Designing a minibinder against a Sce7726 family protein

The target is a Sce7726 family protein from the Cyanobacteriota/Melainabacteria group.

Target sequence: MEGSFRVDLAVINSRLHGYEIKSFSDNLDRLPSQQLTYSKIFDRMTLVADERHVAKAVEIVPQWWGLISSRTTKGVTVLNEIWPSRQNLDIDPYALSQLLWRDEALDALRQRGLDRGVRTKPRKVIWQALAACFTLEEIRTVIRQKLAGRKNWRRQAYS

Starting binder sequence: MNIMAILEYVREQYKGEPDTFIFFYPDGTAYAYVYDDKGNLLAKERVERFLKLKIMGKTLKFEKQ

The two are predicted to dock like this:
Amino acid sequence: MEGSFRVDLAVINSRLHGYEIKSFSDNLDRLPSQQLTYSKIFDRMTLVADERHVAKAVEIVPQWWGLISSRTTKGVTVLNEIWPSRQNLDIDPYALSQLLWRDEALDALRQRGLDRGVRTKPRKVIWQALAACFTLEEIRTVIRQKLAGRKNWRRQAYS
Amino acid sequence: MNIMAILEYVREQYKGEPDTFIFFYPDGTAYAYVYDDKGNLLAKERVERFLKLKIMGKTLKFEKQ
Repeated sequence: MEGSFRVDLAVINSRLHGYEIKSFSDNLDRLPSQQLTYSKIFDRMTLVADERHVAKAVEIVPQWWGLISSRTTKGVTVLNEIWPSRQNLDIDPYALSQLLWRDEALDALRQRGLDRGVRTKPRKVIWQALAACFTLEEIRTVIRQKLAGRKNWRRQAYS
Repeated sequence: MNIMAILEYVREQYKGEPDTFIFFYPDGTAYAYVYDDKGNLLAKERVERFLKLKIMGKTLKFEKQ
């Protein structure tokens, strides 16, 4: 899985909140690289770490990340919020735009009459146009609406 | 560590917020679980990662299935 990262849990609404989980058996070797990647995209990040990792994790993640300690005893997990997340001020609009499929990004440009000259271009060009023409909040709105509309997770009735 | 306890904590933090989707990617699987803020399971499927990222200026991709 070289060169790719994913958060363990993400909440998507008017903003993006990622959660990275480090259990007792995990190590922190990937955390520096993970935090660099996630910090380009997420409005908020929270590390959920086994209590044995907390002291070292504090030295790795930026202060705007939230921190939750975890302790599991006889199968029961207790979570303690050490401090909450704060807003990320360093989001990269191009990185954020890349969460959209090519057709989704192109459709967003088309809805504003901004797709002329890029309709046949590679997705990199389309993402660059989106990043240049939309504010961060506009890009987030597009992302939320496109994710809600994707066929793969359309709401189903469950009892 | 009981990962379901973490999901429940997160769901409670976002309970009642409109248009909320919670994506859960258990370590070691290719499954994604999508919940709403009320705990309804909206989808479980084999999916490419929601956020497939490369560091430092490489093109970031969100791959679909």

All structures and binding outcomes here are computed predictions, not measurements.

Candidate 1 carries I6W and V10L in the binder's helix, where Ile6 touches target Ile21, Val48 and Leu79, and Val10 touches target Leu9 and Tyr19. Is predicted binding impaired?

Result: Yes, severely. No reliable pose emerges, perhaps because the larger side chains overfill this hydrophobic patch.

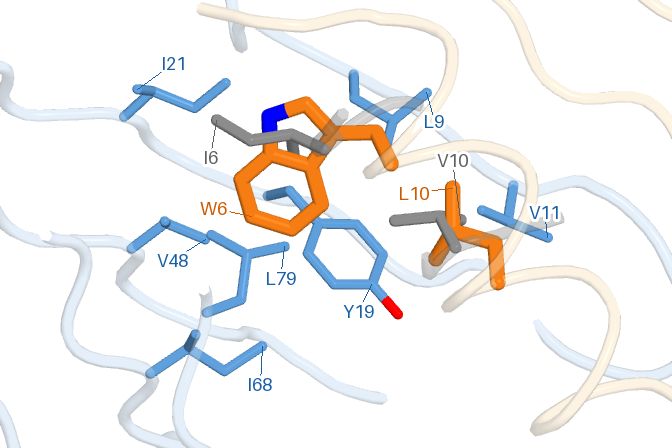
I6W and V10L near target Leu9, Tyr19 and Ile21, with old side chains gray, new ones orange and target residues blue. Throughout, dashed lines are the polar contacts of just the one model drawn; only those that persist from model to model count as bonds in the text.

Candidate 2 carries D36Y and A43S. Binder loop residue Asp36 has no stable partner, while strand residue Ala43 touches target Trp153. Would this variant be expected to lose grip?

Result: No, its grip stays about the same, and the parent is kept. The pose moves, but Ser43 still meets target Trp153 and Tyr36 remains unengaged.

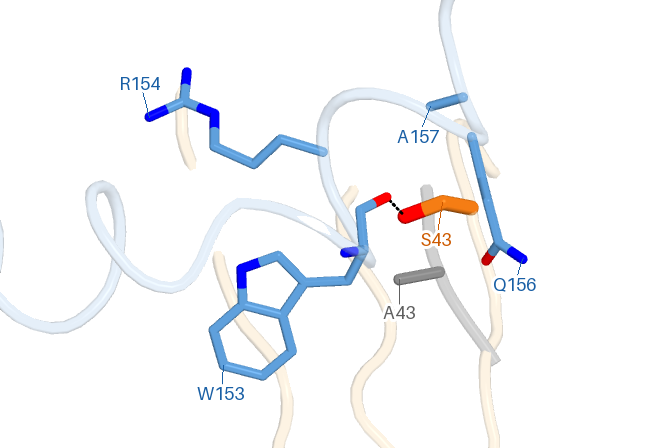
A43S near target Trp153, with the old binder overlaid on the new pose.

Candidate 3 has the strand mutations K52D, F62I and E63A. Binder Lys52 makes no lasting contact, Phe62 touches target Leu99, and Glu63 grazes target Trp101. In which direction, if any, does predicted binding change?

Result: Upward: it improves, and this becomes the parent. In a shifted pose, Ile62 reaches target Ile41 as well as Leu99, Asp52 grazes target Gln98, and Ala63 is free. Added hydrophobic contact may help, though no mutation is isolated.

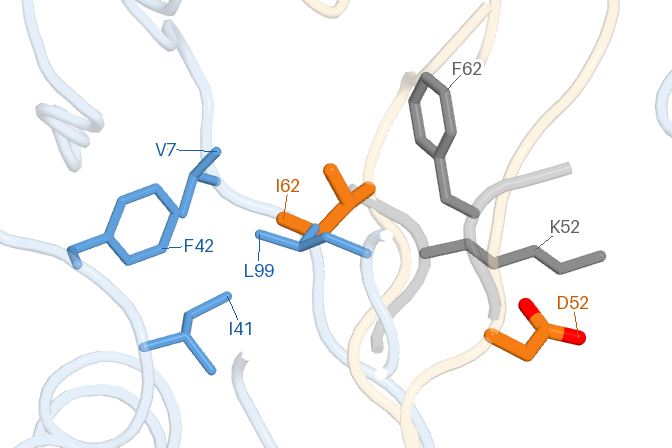
F62I and K52D with target Ile41 and Leu99, the old binder overlaid on the new pose.

Candidate 4 carries P26Y and K58Y. Binder loop residue Pro26 lacks a steady partner, while strand residue Lys58 rests on target Glu2 and Phe5. Is modelled binding impaired?

Result: No, it is roughly preserved, and the parent stays. Neither tyrosine engages the target, suggesting that Lys58's contacts are dispensable here.

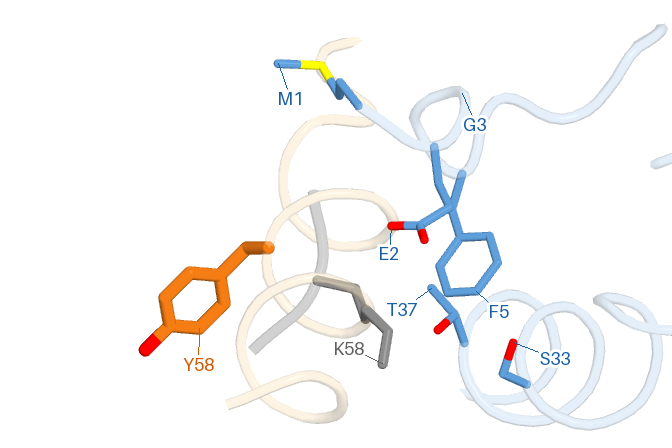
K58Y near target Glu2 and Phe5.

Candidate 5 carries Y14K, Y25F and L53A. Binder helix residue Tyr14 touches target Val11, Ser14 and Arg15 and hydrogen-bonds to His17. On the binder's strands, Tyr25 grazes target Arg6, and Leu53 lies against target Ile41, Gln98 and Leu99. Would the predicted grip loosen?

Result: Yes, greatly. Lys14 keeps the hydrogen bond and Phe25 the light contact, but Ala53 loses its partners, making lost hydrophobic packing a plausible cause.

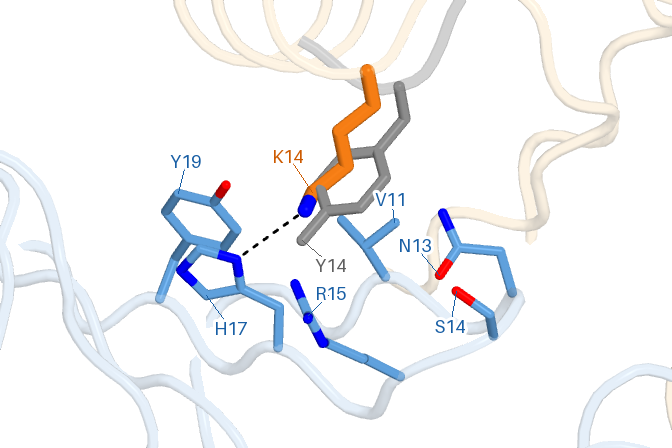
Y14K near target Val11 and His17.

Candidate 6 carries F23V, I62F and K64E. Binder strand residue Phe23 touches target Asp8 and Leu9, and Ile62 touches target Ile41 and Leu99. In the binder's tail, Lys64 bonds to target Leu99's backbone and Glu104, but sits against positively charged Arg150. Which way, if any, does computed binding move?

Result: Sharply upward, giving a new parent. The restored Phe62 nestles among target Ala10, Ile12, Phe42 and Leu99, while Val23 only brushes its neighbours. Glu64 hydrogen-bonds to target Trp101 and, through its backbone, to Arg150. Fuller packing and relief of charge repulsion may both contribute.

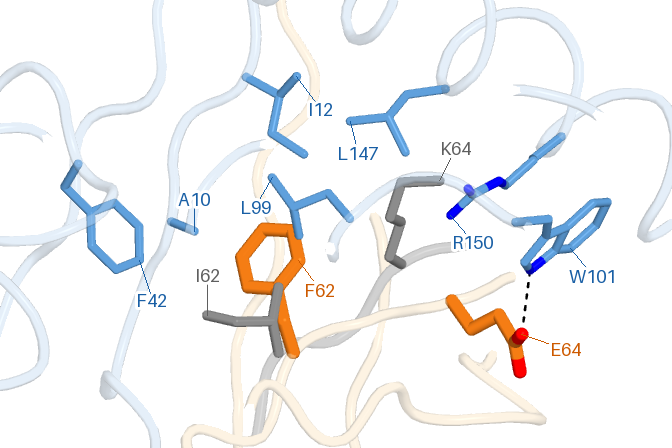
K64E and I62F near target Phe42, Leu99, Trp101 and Arg150.

Candidate 7 carries M56Q, L60V and E64K. Binder loop residue Met56 touches target Leu36 and Lys40, strand residue Leu60 touches target Phe5, Tyr38 and Ile41, and Glu64 holds target Trp101 and Arg150. Is predicted binding impaired?

Result: Yes, it is impaired. Gln56 makes only glancing contact, Val60 keeps just target Tyr38, and Lys64 switches to a salt bridge with target Glu104. That bridge apparently cannot offset the lost contacts.

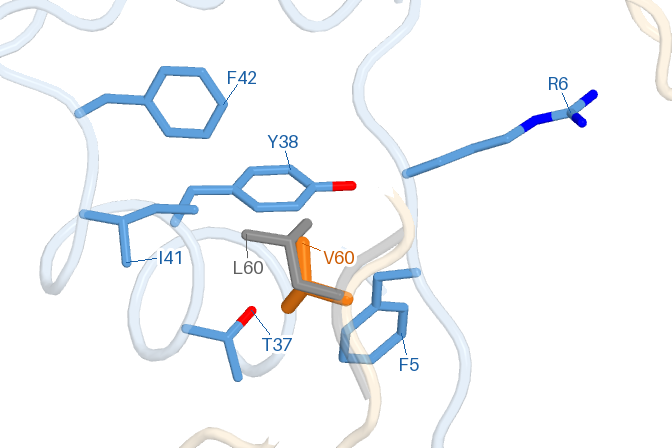
L60V near target Phe5, Tyr38 and Ile41.

Candidate 8 carries P18D, L53E and K58A. Binder loop residue Pro18 grazes target Asn13, Leu53 covers target Ile41, Gln98 and Leu99, and Lys58 touches target Phe5. Would this variant be expected to lose grip?

Result: Yes, by a wide margin. In an altered pose, Asp18 and Glu53 form salt bridges with target Arg154 and Arg123 respectively, and Ala58 disengages. A carboxylate probably suits leucine's largely hydrophobic site poorly.

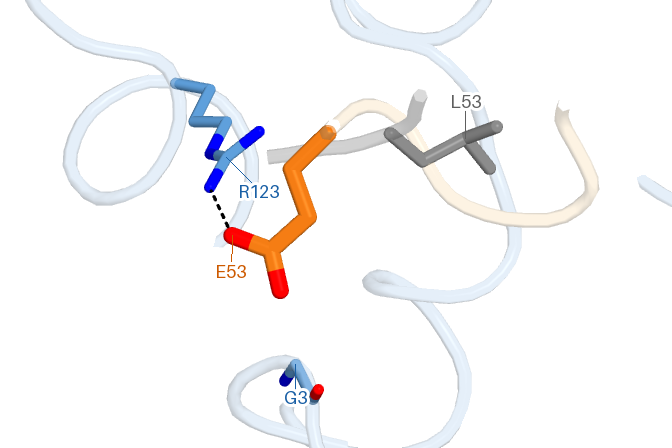
L53E near target Gly3 and Arg123, with the old binder overlaid on the new pose.

Candidate 9 carries E17D, F24I and E45K. Binder loop residue Glu17 grazes target Asn13 and Ser14. On the binder's strands, Phe24 lies along target Arg6, Val7 and Asp8, pairing backbones with Asp8, and Glu45 forms a salt bridge with target Arg155. Does modelled binding rise, fall or hold?

Result: It falls steeply. Asp17 stays peripheral, Ile24 keeps only the backbone bond, and Lys45 moves to target Trp153. Losing the aromatic packing or the salt bridge could be responsible.

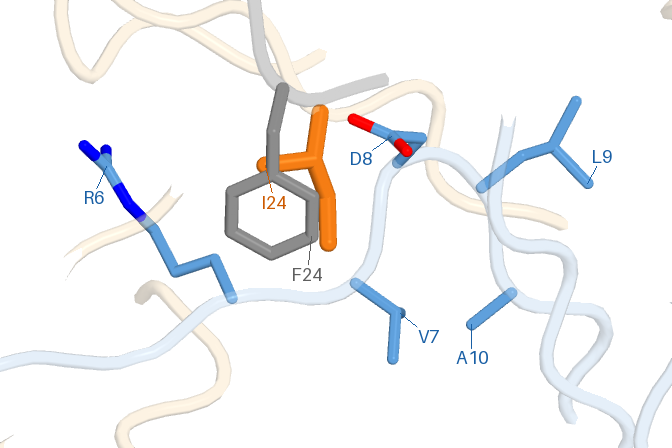
F24I near target Arg6, Val7 and Asp8.

Candidate 10 carries P26E and K54S. Binder Pro26 grazes target Arg6, and the backbone of strand residue Lys54 hydrogen-bonds to target Gln98. Is computed binding impaired?

Result: Yes, heavily. Glu26 finds no partner, Ser54 meets target Ser4, and binder Thr20 loses its backbone pairing with target Ile12. The changed pose may be costly, but the contacts do not reveal its cause.

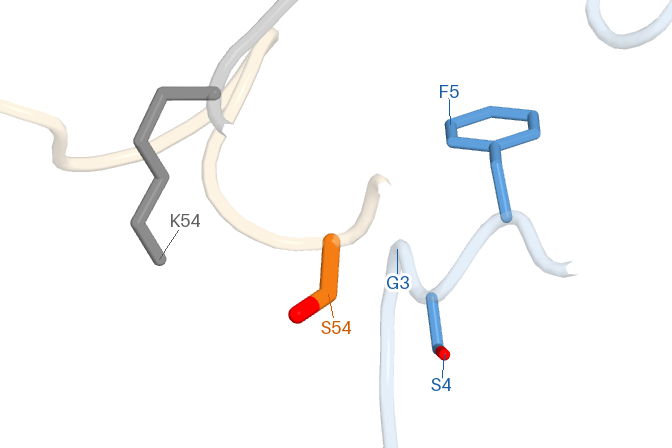
K54S near target Ser4, with the old binder overlaid on the new pose.

Candidate 11 carries I22V, R49I and K61W. Binder strand residues Ile22 and Lys61 pair backbones with target Ala10 and Phe5 respectively, and Ile22 also touches target Ile12. Binder loop residue Arg49 is unengaged. Would the predicted grip loosen?

Result: Yes, greatly. Val22 keeps its pairing but trades target Ile12 for Trp153, and Ile49 meets target Arg154. Trp61 touches target Arg6 but loses its backbone bond, so disrupted strand pairing may contribute.

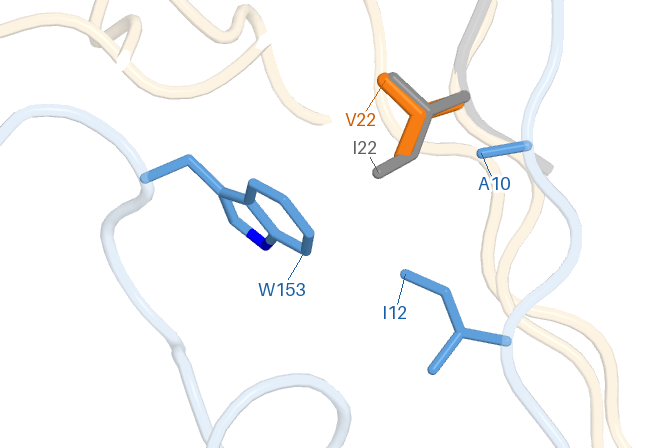
I22V near target Ala10, Ile12 and Trp153.

Candidate 12 carries E17V, D19M and V34E. Binder Glu17 skims target Asn13 and Ser14, strand residue Asp19 hydrogen-bonds to target Asn13, and Val34, on the next strand, lacks a stable partner. In which direction, if any, does predicted binding change?

Result: Sharply downward. Met19 touches target Val11 and Asn13 without the hydrogen bond, Val17 stays marginal, and Glu34 is unengaged. These modest local changes do not explain so large a drop.

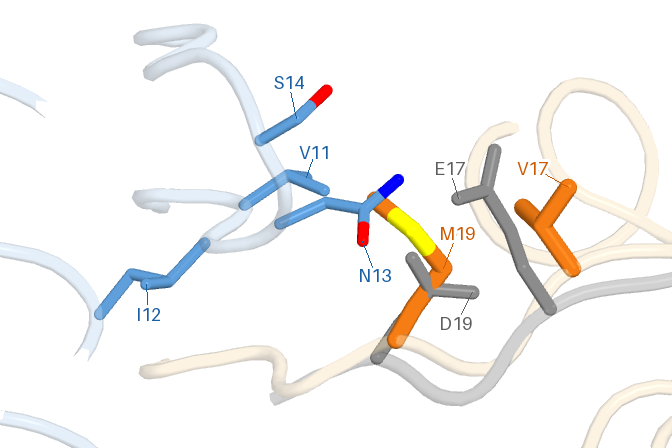
D19M and E17V near target Val11 and Asn13.

Candidate 13 carries L7M, L53K and E64D. Binder helix residue Leu7 grazes target Leu9, Leu53 covers target Ile41, Gln98 and Leu99, and Glu64 holds target Trp101 and Arg150. Is modelled binding impaired?

Result: Yes, severely. Met7 keeps the light contact, but Lys53 ends up near like-charged target Arg123 and Asp64 disengages. Charge again seems unsuitable at 53, and aspartate may be too short at 64.

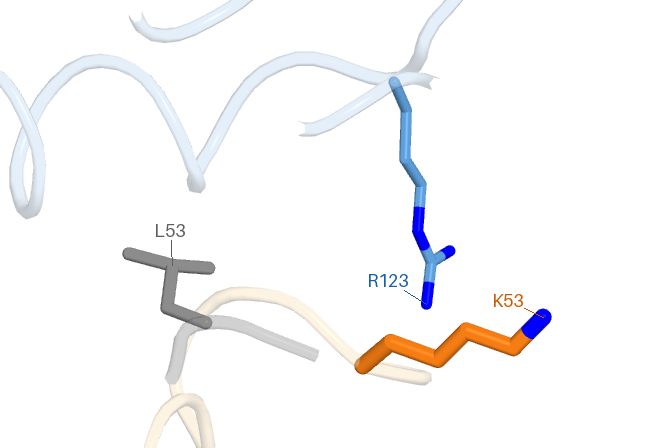
L53K near target Arg123, with the old binder overlaid on the new pose.

Candidate 14 carries Y14W, P26E and Q65N. Binder Tyr14 touches target Val11 and Asn13 and hydrogen-bonds to His17. Binder Pro26 skims target Arg6, and terminal Gln65 rests on target Trp101. Would this variant be expected to lose grip?

Result: Yes, substantially. Trp14 hydrogen-bonds to target Tyr19 instead, while Glu26 and Asn65 lack partners. The pose shifts and binder Thr20 unpairs from target Ile12, as in candidate 10, so the shared P26E is as plausible a cause as the bulkier ring.

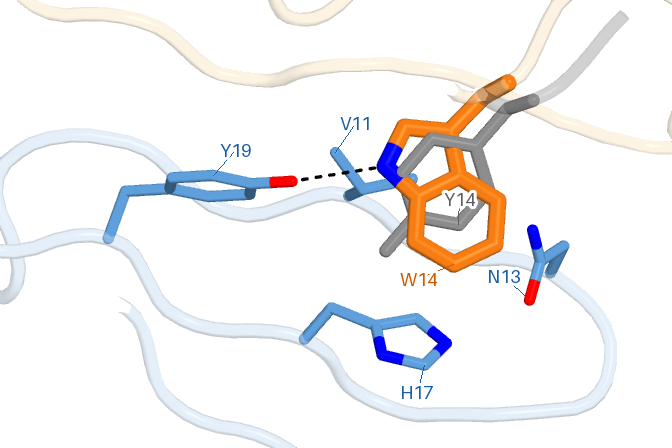
Y14W near target Val11, His17 and Tyr19.

Candidate 15 carries F24A, Y25F and I55M. Binder Phe24 spans target Arg6 to Asp8, Tyr25's backbone bonds to target Arg6, and strand residue Ile55 touches target Thr37, Lys40 and Ala95. Which way, if any, does computed binding move?

Result: Far downward. Ala24 retains only target Asp8, and Phe25 and Met55 disengage. Thinner packing at separate sites probably destabilizes the pose.

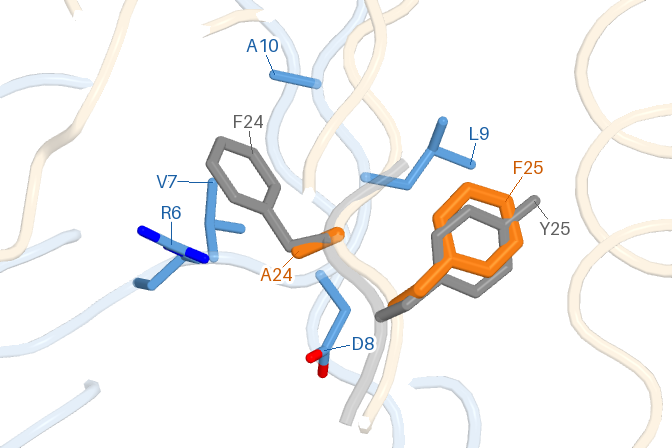
F24A and Y25F near target Arg6, Val7 and Asp8.

Candidate 16 carries D19T and Q65M. Binder Asp19 hydrogen-bonds to target Asn13, and Gln65 leans on target Trp101. Is predicted binding impaired?

Result: Not at all; it is enhanced, and this becomes the parent. Thr19 only brushes target Val11 to Asn13, while Met65 settles against target Ile12 and Leu147. That hydrophobic contact is a likely benefit, although neither mutation is tested alone.

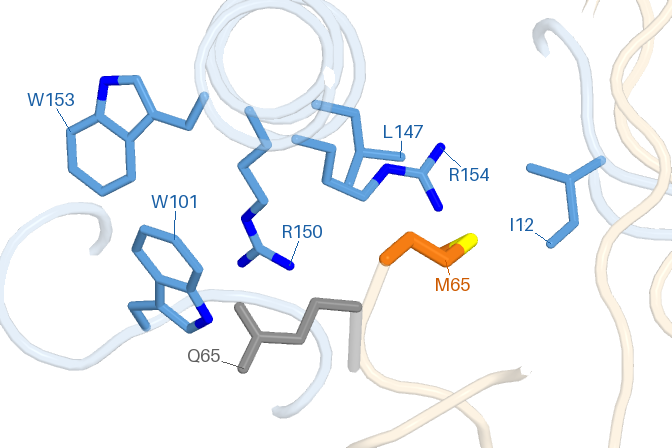
Q65M near target Ile12, Trp101 and Leu147.

Candidate 17 carries F24Q, K54Q and K58E. Binder Phe24 lies along target Arg6 to Asp8, Lys54's backbone bonds to target Gln98, and Lys58 touches target Phe5. Would the modelled grip loosen?

Result: Yes, greatly. Gln24 keeps its backbone pairing but loses target Val7, Gln54 loses its hydrogen bond, and Glu58 disengages. The shifted pose may again reflect the missing ring at 24, though the other mutations could share the blame.

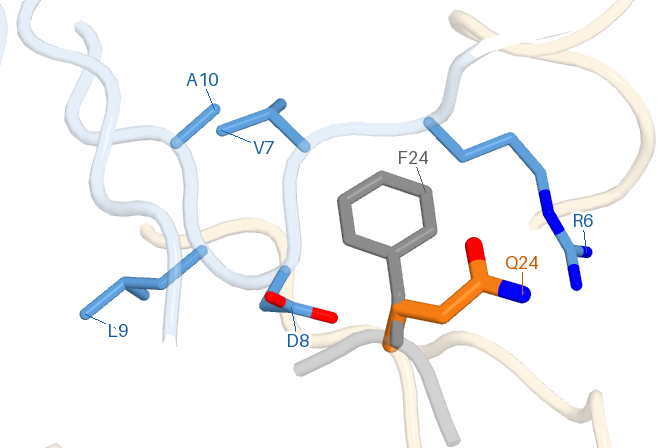
F24Q near target Arg6, Val7 and Asp8.

The best design is candidate 16, predicted to bind far better than the start. It carries D19T, F23V, K52D, E63A, K64E and Q65M.

Final sequence: MNIMAILEYVREQYKGEPTTFIVFYPDGTAYAYVYDDKGNLLAKERVERFLDLKIMGKTLKFAEM

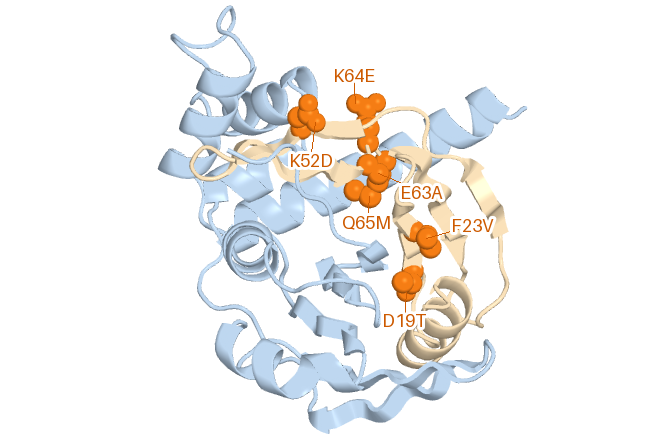
The final complex, with the target pale blue, the binder pale orange and side chains that differ from the start as orange spheres.

The predictions favor a binder that pairs backbones with the target: binder Thr20, Ile22 and Phe24 with target Ile12, Ala10 and Asp8, and binder Thr59 and Lys61 with target Phe5. Side-chain preferences are inferred, since the mutations come in groups. On the binder's helix, they point to compact aliphatic residues at 6 and 10 and tyrosine at 14. Elsewhere on the binder, they point to phenylalanine at 24 and 62, hydrophobic residues at 53, 55, 60 and 65, and glutamate at 64 to reach target Trp101.

The predictions disfavor enlarging binder positions 6 and 10 together, removing the ring at 24, shrinking or charging 53, and placing lysine or aspartate at 64. New salt bridges appear to be a poor trade for hydrophobic packing or backbone hydrogen bonds.